# Antibody Fv designs against a chalcone isomerase domain-containing protein

The target is a chalcone isomerase domain-containing protein from Rhodocyclales. All structures and binding effects here are computed rather than measured.

Target sequence: MSIISSSAVHKALSAFALLLAVTFAGASTWQTPDLLGGRDAGWRMVGEGQMRWLGFRIYDASLWATDDAAPTDGAFALEIRYHRDIASTRLVDTSLDEMRRLGVAEESRIEAWRDDLEAAFPDVVSGDVIVGVREADGSAVFYHRGERTVRIEDADFADAFFAIWLDERTREPGLREALLGRGDDG

Starting Fv: VH: QVQLVQSGAEVKKPGSSVKVSCKASGGDFKDSYISWVRQAPGQGLEWMGGIFQWILNRNYAQKFQGRVTITADESTSTAYMELSSLRSEDTAVYYCARTEAIEDDDDDEDVTIIVIWGQGTTVTVSS VL: QSALTQPASVSASPGQSITISCTGTSSDIGDYYQMSWYQQHPGKAPKLLIFDVNKRPSGVSHRFSGSKSGNTASLTISGLQAEDEADYYCSSITDDDTFVFGTGTKVTVL

Structure prediction before any mutation:
Amino acid sequence: MSIISSSAVHKALSAFALLLAVTFAGASTWQTPDLLGGRDAGWRMVGEGQMRWLGFRIYDASLWATDDAAPTDGAFALEIRYHRDIASTRLVDTSLDEMRRLGVAEESRIEAWRDDLEAAFPDVVSGDVIVGVREADGSAVFYHRGERTVRIEDADFADAFFAIWLDERTREPGLREALLGRGDDG
Amino acid sequence: QVQLVQSGAEVKKPGSSVKVSCKASGGDFKDSYISWVRQAPGQGLEWMGGIFQWILNRNYAQKFQGRVTITADESTSTAYMELSSLRSEDTAVYYCARTEAIEDDDDDEDVTIIVIWGQGTTVTVSS
Amino acid sequence: QSALTQPASVSASPGQSITISCTGTSSDIGDYYQMSWYQQHPGKAPKLLIFDVNKRPSGVSHRFSGSKSGNTASLTISGLQAEDEADYYCSSITDDDTFVFGTGTKVTVL
Repeated sequence: MSIISSSAVHKALSAFALLLAVTFAGASTWQTPDLLGGRDAGWRMVGEGQMRWLGFRIYDASLWATDDAAPTDGAFALEIRYHRDIASTRLVDTSLDEMRRLGVAEESRIEAWRDDLEAAFPDVVSGDVIVGVREADGSAVFYHRGERTVRIEDADFADAFFAIWLDERTREPGLREALLGRGDDG
Repeated sequence: QVQLVQSGAEVKKPGSSVKVSCKASGGDFKDSYISWVRQAPGQGLEWMGGIFQWILNRNYAQKFQGRVTITADESTSTAYMELSSLRSEDTAVYYCARTEAIEDDDDDEDVTIIVIWGQGTTVTVSS
Repeated sequence: QSALTQPASVSASPGQSITISCTGTSSDIGDYYQMSWYQQHPGKAPKLLIFDVNKRPSGVSHRFSGSKSGNTASLTISGLQAEDEADYYCSSITDDDTFVFGTGTKVTVL
């Protein structure tokens, strides 16, 4: 009789599932190409990095573009995978504070963007993904878990928002270099 | 300079609660990590939990889950630790500690960490 | 919860160098990027000596240095002085974002 007991079969499947989970947990996949028409639509990763603060891993990020030579001159996308729970109000307030620090516009203009940021950013939990796309026409489009949250047809907003990561005066210069594909010097 | 001033010593009965405050001056309170560490007489340092308001993160050591609550008030730059269902073995000095990252002034690529400790709050639990 | 193990005590004469070990499992030390060391004199709050394995905050003597190899972090105190007599603790963040302190080492200057 070659039949294995149901107990032994169950244990073998559980061990196999754990091995597969460990394998997949060690390799992250980005949503941006599938979300925006795939690699055949010309989307390529420019770079990726990790934001850490006070020893905590906050999020992983990647920059995608359709123009390798000047990735920020055309359409580009920033994908963020959060490792933390962050309230929408904190995401919005932090974004506004960084825009103020960078001096991207007058205070009244920056504060007026609060409603746009509130529309773009829900509460996030660990594992959540937000993709921000700067379209060729200068609009900013946001996705949460692969679903569009808002389209903001304001090029000044889009430039100000992505400046948080991409401006030379960013609070995170190491992350900026990694996103631009320059972090390893190698 | 960042300084942390904690509330004064407390004498408590078993079964009651204590709430210790930790007021920060200087620095950017919302961007810092506040942790609570206790030390029983003659014992080592024991991390209880911490709060990082920027990321809405509150983590507690498993030993204290369900008894400890850590909160913060940005408007007063004050963190709080409340420990409930006190026992005699909770007699200890309770410290708050504030961790900050400081950018190097010359090129913004180097980040230095500093940790500022409060003076400690003695909590005595006796019948 | 993981533990970081330190020797209970270390002693040496003034001018000598000592090394305090701090040993954990591979998940505690091998992946850690923020090993810290604290000095505590009797009746005082701890003081940060070393962060990020081997970096010194401003105002900490260069006689203190840190290193890591495998699952062991080390604090070295060179040119031992009387004021170095204190308790010393390593600390790190674990994979689940909790903190852990080492068991502590009492340094005695003979």

The site combines a hydrophobic stretch, W53 to I58, with the R84–I86 loop and a helix bearing R90, T94 and D97. Binder residues are marked HC (heavy chain) or LC (light chain), and unmarked residues belong to the target. Numbering is sequential along each chain and follows no antibody scheme.

## HC T99S

For HC T99S, predicted binding is unchanged from the starting design, which remains the running best. Threonine and serine at this CDR-H3 position both only graze L54, so the methyl group seems dispensable.

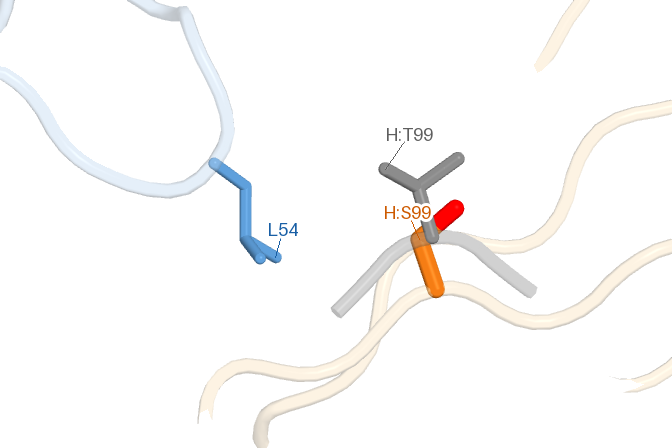
HC T99S beside L54, with the old side chain gray, the new one orange and target residues blue. Only one of the repeated predictions is pictured each time, with dashes for its possible hydrogen bonds; the description keeps to bonds found in a majority of the models.

## LC Y33L

By the model's reckoning, LC Y33L binds about as well as the running best and is not kept. The CDR-L1 tyrosine packs against R52 and hydrogen-bonds to it, whereas leucine makes no lasting contact. That interaction appears to matter little.

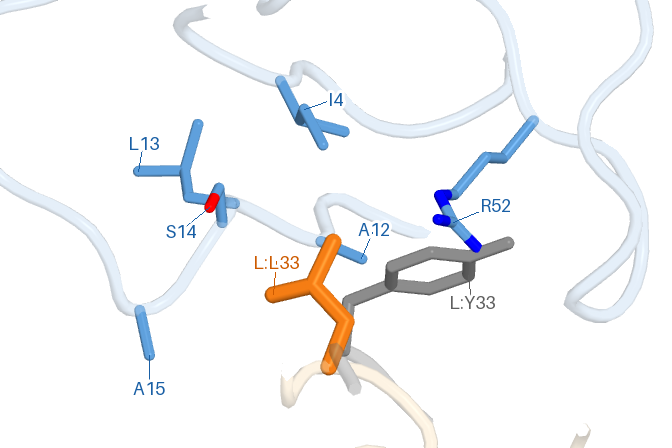
LC Y33L near R52, with the old binder overlaid on the new pose.

## HC Y33V

The prediction for HC Y33V is that binding falls, and the change is dropped. This CDR-H1 tyrosine rests on F56. Valine may be too short to replace the ring, but the variant cannot be placed reliably, so its contacts are unknown.

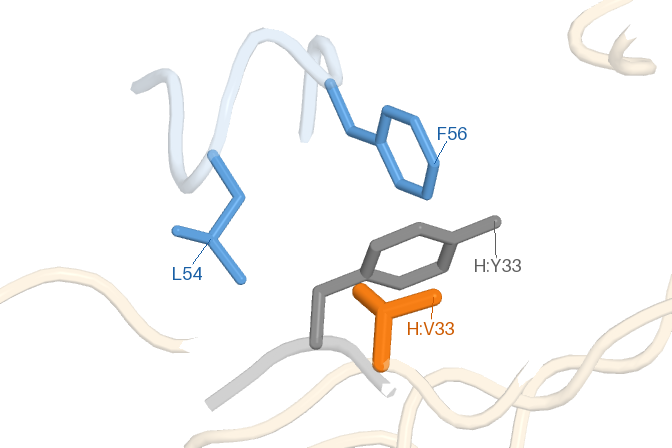
HC Y33V with L54 and F56.

## LC I93L

LC I93L has a favorable predicted effect and becomes the running best. Isoleucine in CDR-L3 packs on F56, while leucine, branching farther from the backbone, also covers G55 and probably fits this turn better. As the pose shifts, HC D31 gains a salt bridge with R90, and HC W54 packs against I86 and R90.

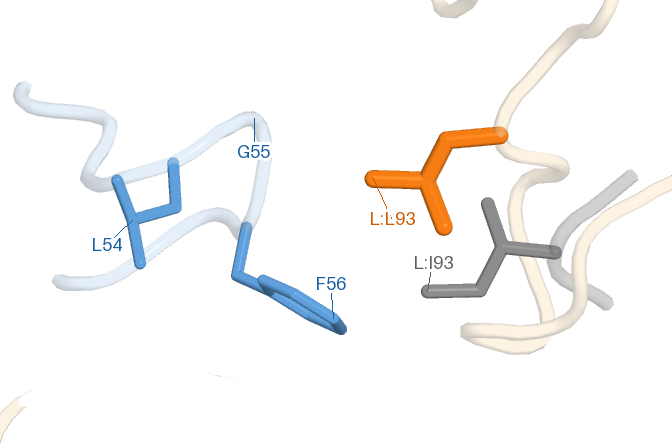
LC I93L with L54, G55 and F56.

## HC Y33F/I55P

The HC Y33F/I55P variant loses much of its predicted affinity and is discarded. Phenylalanine keeps the F56 contact, but proline in CDR-H2 trades F56 and R84 for I86, and neighboring HC W54 leaves I58 and I86. Proline may distort the loop, although the missing tyrosine hydroxyl could also contribute.

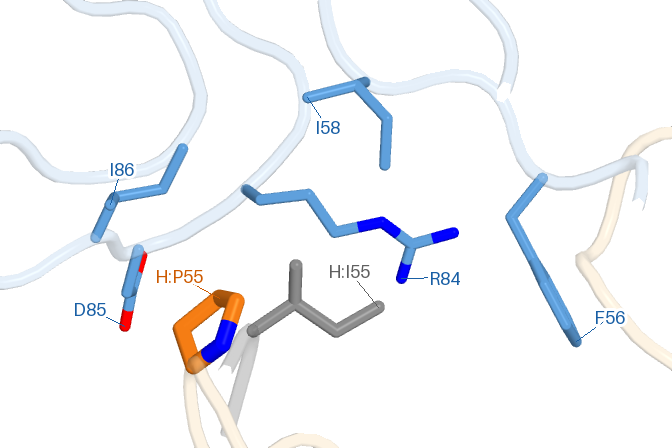
HC I55P with F56, I58, R84 and I86.

## HC Y33S

HC Y33S greatly weakens modelled binding and is not kept. Serine gives up F56 and merely brushes W53 and L54, while HC F52 loses L54 and HC A101 loses W53. The tyrosine ring therefore seems to support the surrounding hydrophobic packing as well as its own.

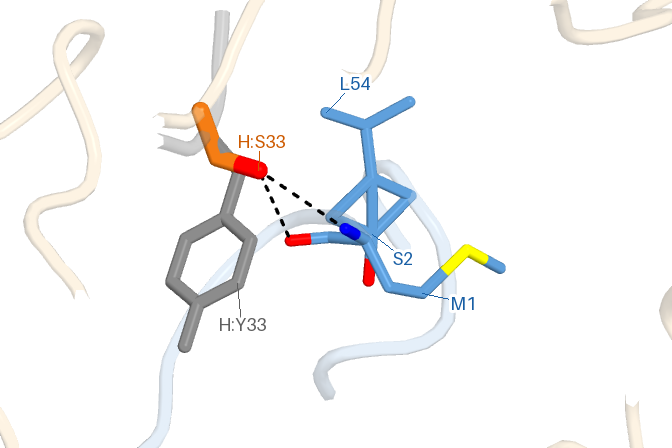
HC Y33S near L54, with the old binder overlaid on the new pose.

## HC D110H

With HC D110H, computed binding is about the same, and the running best stands. The CDR-H3 aspartate has no stable partner and histidine only skims E168 and T170, suggesting a peripheral position.

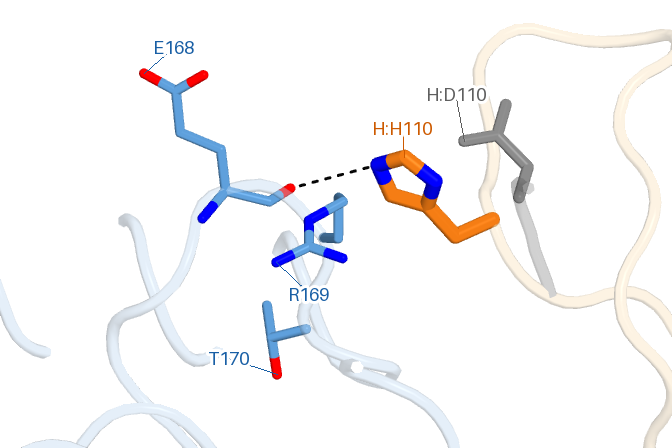
HC D110H near E168, R169 and T170, with the old binder overlaid on the new pose.

## HC T99S/LC L93A

The model rates HC T99S/LC L93A a weaker binder than the running best, so both changes are dropped. Serine loosens the contact with L54, and alanine no longer reaches G55 or F56. Since HC T99S was neutral in the starting design, the shortened LC side chain is the likelier cause.

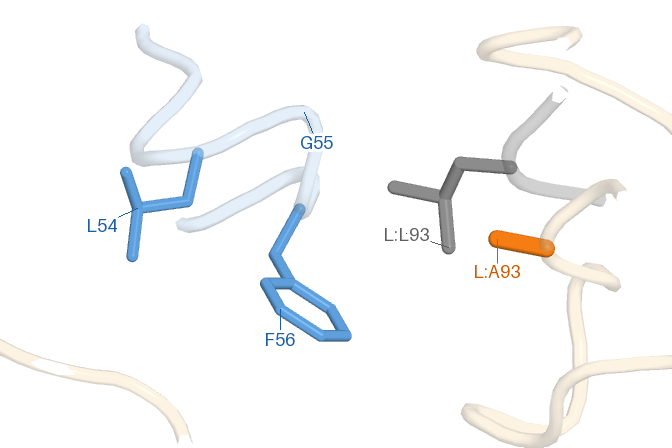
LC L93A with L54, G55 and F56.

## HC N57T

The computed call for HC N57T is that binding stays flat, and it is not adopted. Asparagine in CDR-H2 lightly touches F56 and R84, whereas threonine hydrogen-bonds to R84. Lost packing between LC Y32 and R57 may offset the new bond.

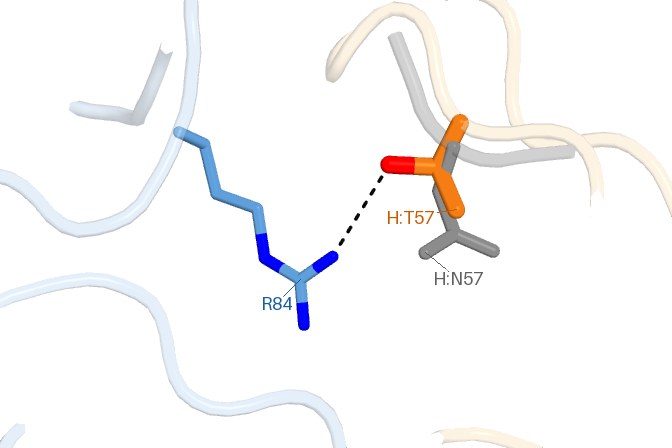
HC N57T near R84, with the old binder overlaid on the new pose.

## HC Y33H/I55Y/LC Y32R/L93I

HC Y33H/I55Y/LC Y32R/L93I is strongly unfavorable for predicted binding and is discarded. HC H33 retains F56, but HC Y55 and LC I93 both lose it, with the tyrosine lying against I58, R84 and I86. LC R32 replaces packing on R57 with a positive charge near R52, which is probably repulsive. HC W54 again leaves I58 and I86. No single change can be assigned the loss.

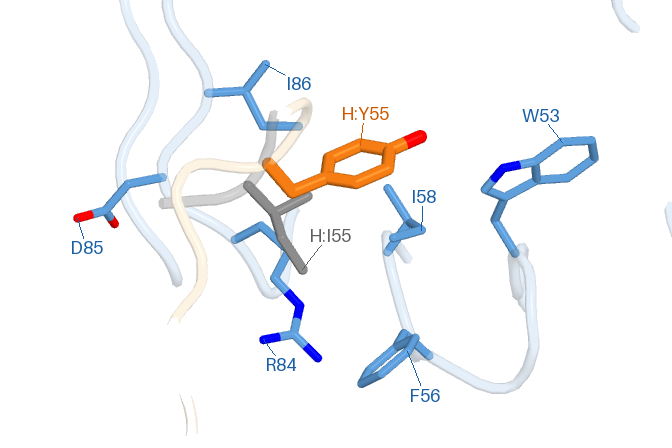
HC I55Y with F56, I58, R84 and I86.

## HC F52L/Q53I/A101P/E109T

The HC F52L/Q53I/A101P/E109T variant gains predicted affinity and becomes the running best. In CDR-H2, HC L52 keeps W53 and F56 but releases L54, and HC I53 grazes R90 where glutamine had no steady partner. In CDR-H3, HC P101 adds L54 to alanine's contact with W53, while HC T109 gives up faint contacts with R101 and R169.

HC D31 exchanges its R90 salt bridge for packing on W53, and HC W54 gains a backbone hydrogen bond to R90. Fuller coverage of W53 may explain the gain, but the changes are not tested separately.

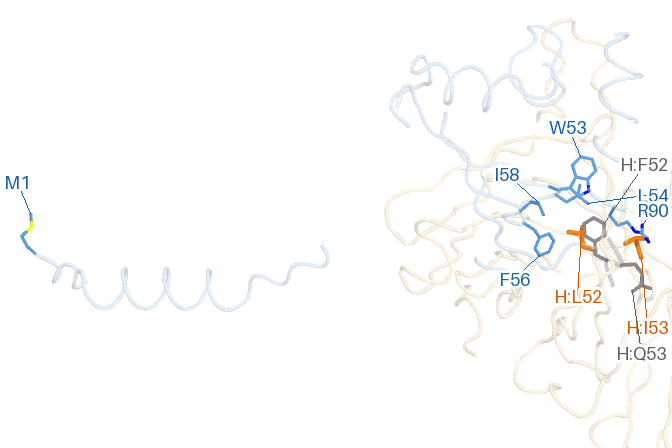
HC F52L/Q53I with W53, L54, F56 and R90.

## LC L93R

LC L93R has no appreciable effect on modelled binding, so leucine stays. Arginine loses F56 but still packs on G55 and hydrogen-bonds to the L54 backbone. That bond and a salt bridge between HC K30 and D97 may compensate.

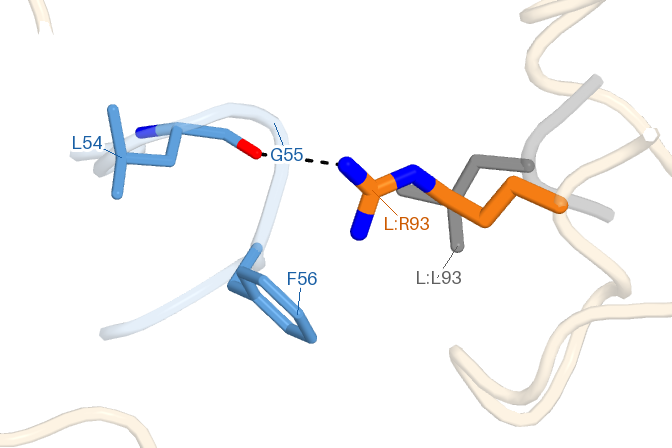
LC L93R with L54, G55 and F56.

## HC L52P/T99V

For HC L52P/T99V, predicted binding is far weaker, and neither change is kept. Proline still contacts W53 and F56, and valine packs more closely on L54, so the local contacts do not explain the loss. HC W54, however, loses its hydrogen bonds to R90 and T94. Proline may reshape CDR-H2, though its effect is not isolated.

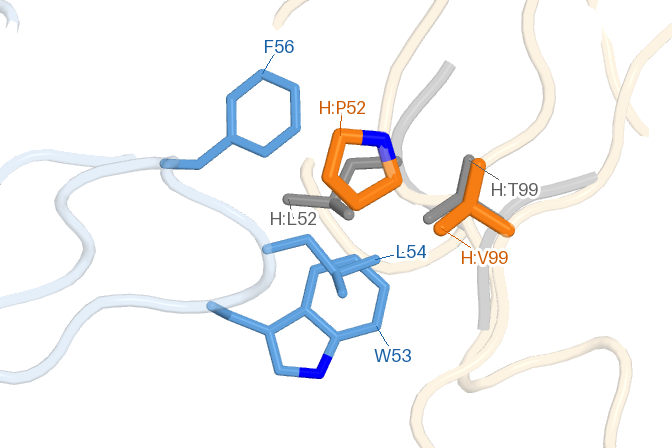
HC L52P/T99V with W53, L54 and F56, with the old binder overlaid on the new pose.

## HC T99L

In the model, HC T99L is about as good a binder as the running best, which is retained. Despite its size, leucine only grazes L54, as threonine does. Added contacts elsewhere, including HC I113 on L54, bring no evident benefit.

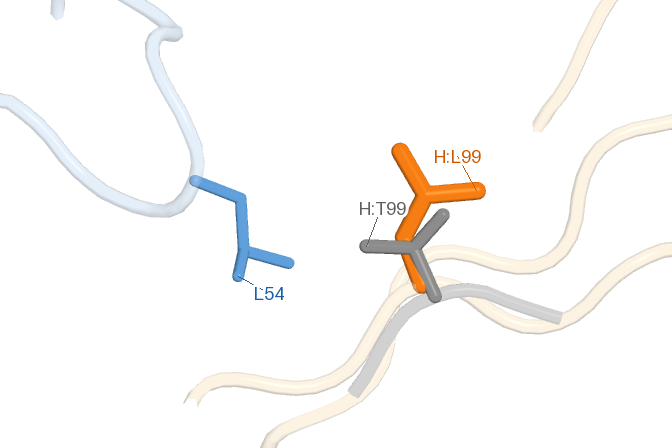
HC T99L beside L54.

## HC W54I/N57L

The prediction for HC W54I/N57L is that binding rises, making it the running best. HC I54 gives up tryptophan's contacts with I58 and T94, packs on W53 and keeps the backbone hydrogen bond to R90. HC L57 exchanges a hydrogen bond to R84 for packing on F56 and R84. Salt bridges form from HC K30 to D97 and from HC D31 to R171, while that from LC D97 to R57 is lost. Aliphatic packing on the target's aromatic rings plausibly helps, but the credit belongs to the pair.

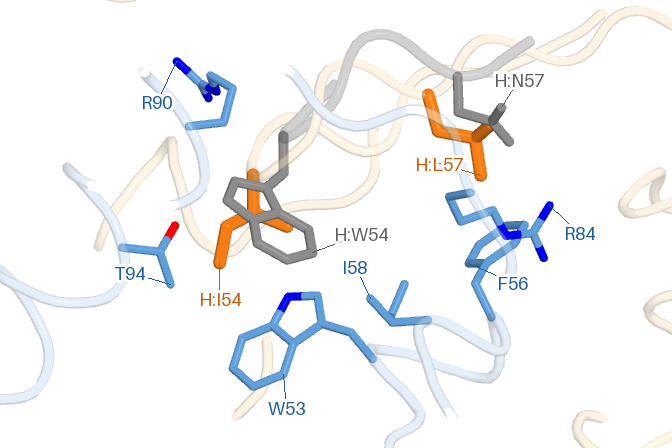
HC W54I/N57L with W53, F56, I58, R84, R90 and T94.

## HC D110H

On this background, HC D110H is neutral for predicted binding and is not kept. Neither aspartate nor histidine holds a contact with the target.

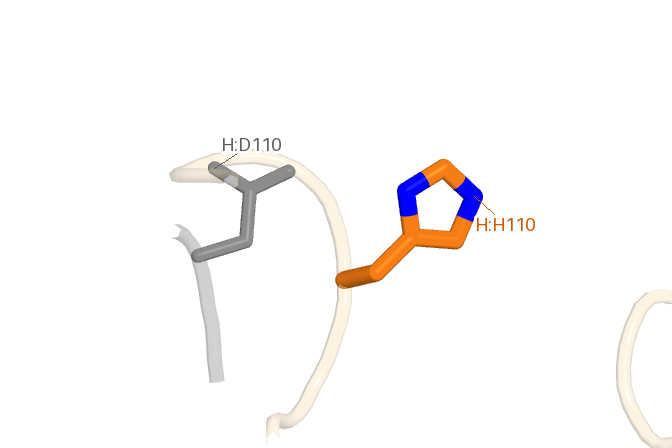
HC D110H, with the old binder overlaid on the new pose and no target residue close enough to draw.

## Final design and target preferences

The best design carries HC F52L/Q53I/W54I/N57L/A101P/E109T and LC I93L. It is predicted to bind far better than the starting design, with a confidently modelled interface.

Final Fv: VH: QVQLVQSGAEVKKPGSSVKVSCKASGGDFKDSYISWVRQAPGQGLEWMGGILIIILLRNYAQKFQGRVTITADESTSTAYMELSSLRSEDTAVYYCARTEPIEDDDDDTDVTIIVIWGQGTTVTVSS VL: QSALTQPASVSASPGQSITISCTGTSSDIGDYYQMSWYQQHPGKAPKLLIFDVNKRPSGVSHRFSGSKSGNTASLTISGLQAEDEADYYCSSLTDDDTFVFGTGTKVTVL

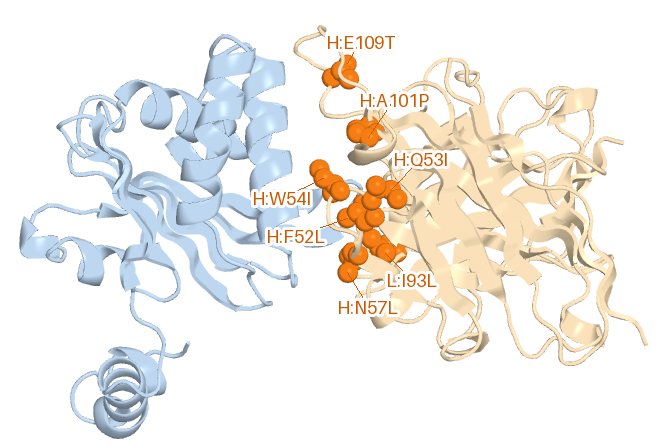
The final complex, with the target pale blue, the binder pale orange and side chains that differ from the start as orange spheres.

The predictions favor hydrophobic coverage of W53, L54, G55 and F56. Tyrosine is preferred at HC 33 against F56, and LC 93 suits a side chain that reaches along the turn, with leucine and arginine faring alike. Leucine at HC 52 and 57, isoleucine at HC 54 and proline at HC 101 complete the cover, though they are supported only in combinations.

Around this core, HC I55 packs on R84 and I86, and HC I53 and I54 form backbone hydrogen bonds to R90. Opposite charges line the edge: HC K30 with D97, HC D31 with R171, HC E74 with R90 and LC D97 with R84. HC 99, HC 110 and LC 33 tolerate the single changes tried.

The predictions disfavor small residues at HC 33 and probably at LC 93. Proline at HC 52 or 55 and arginine at LC 32 also warrant caution, although each appears only alongside other changes.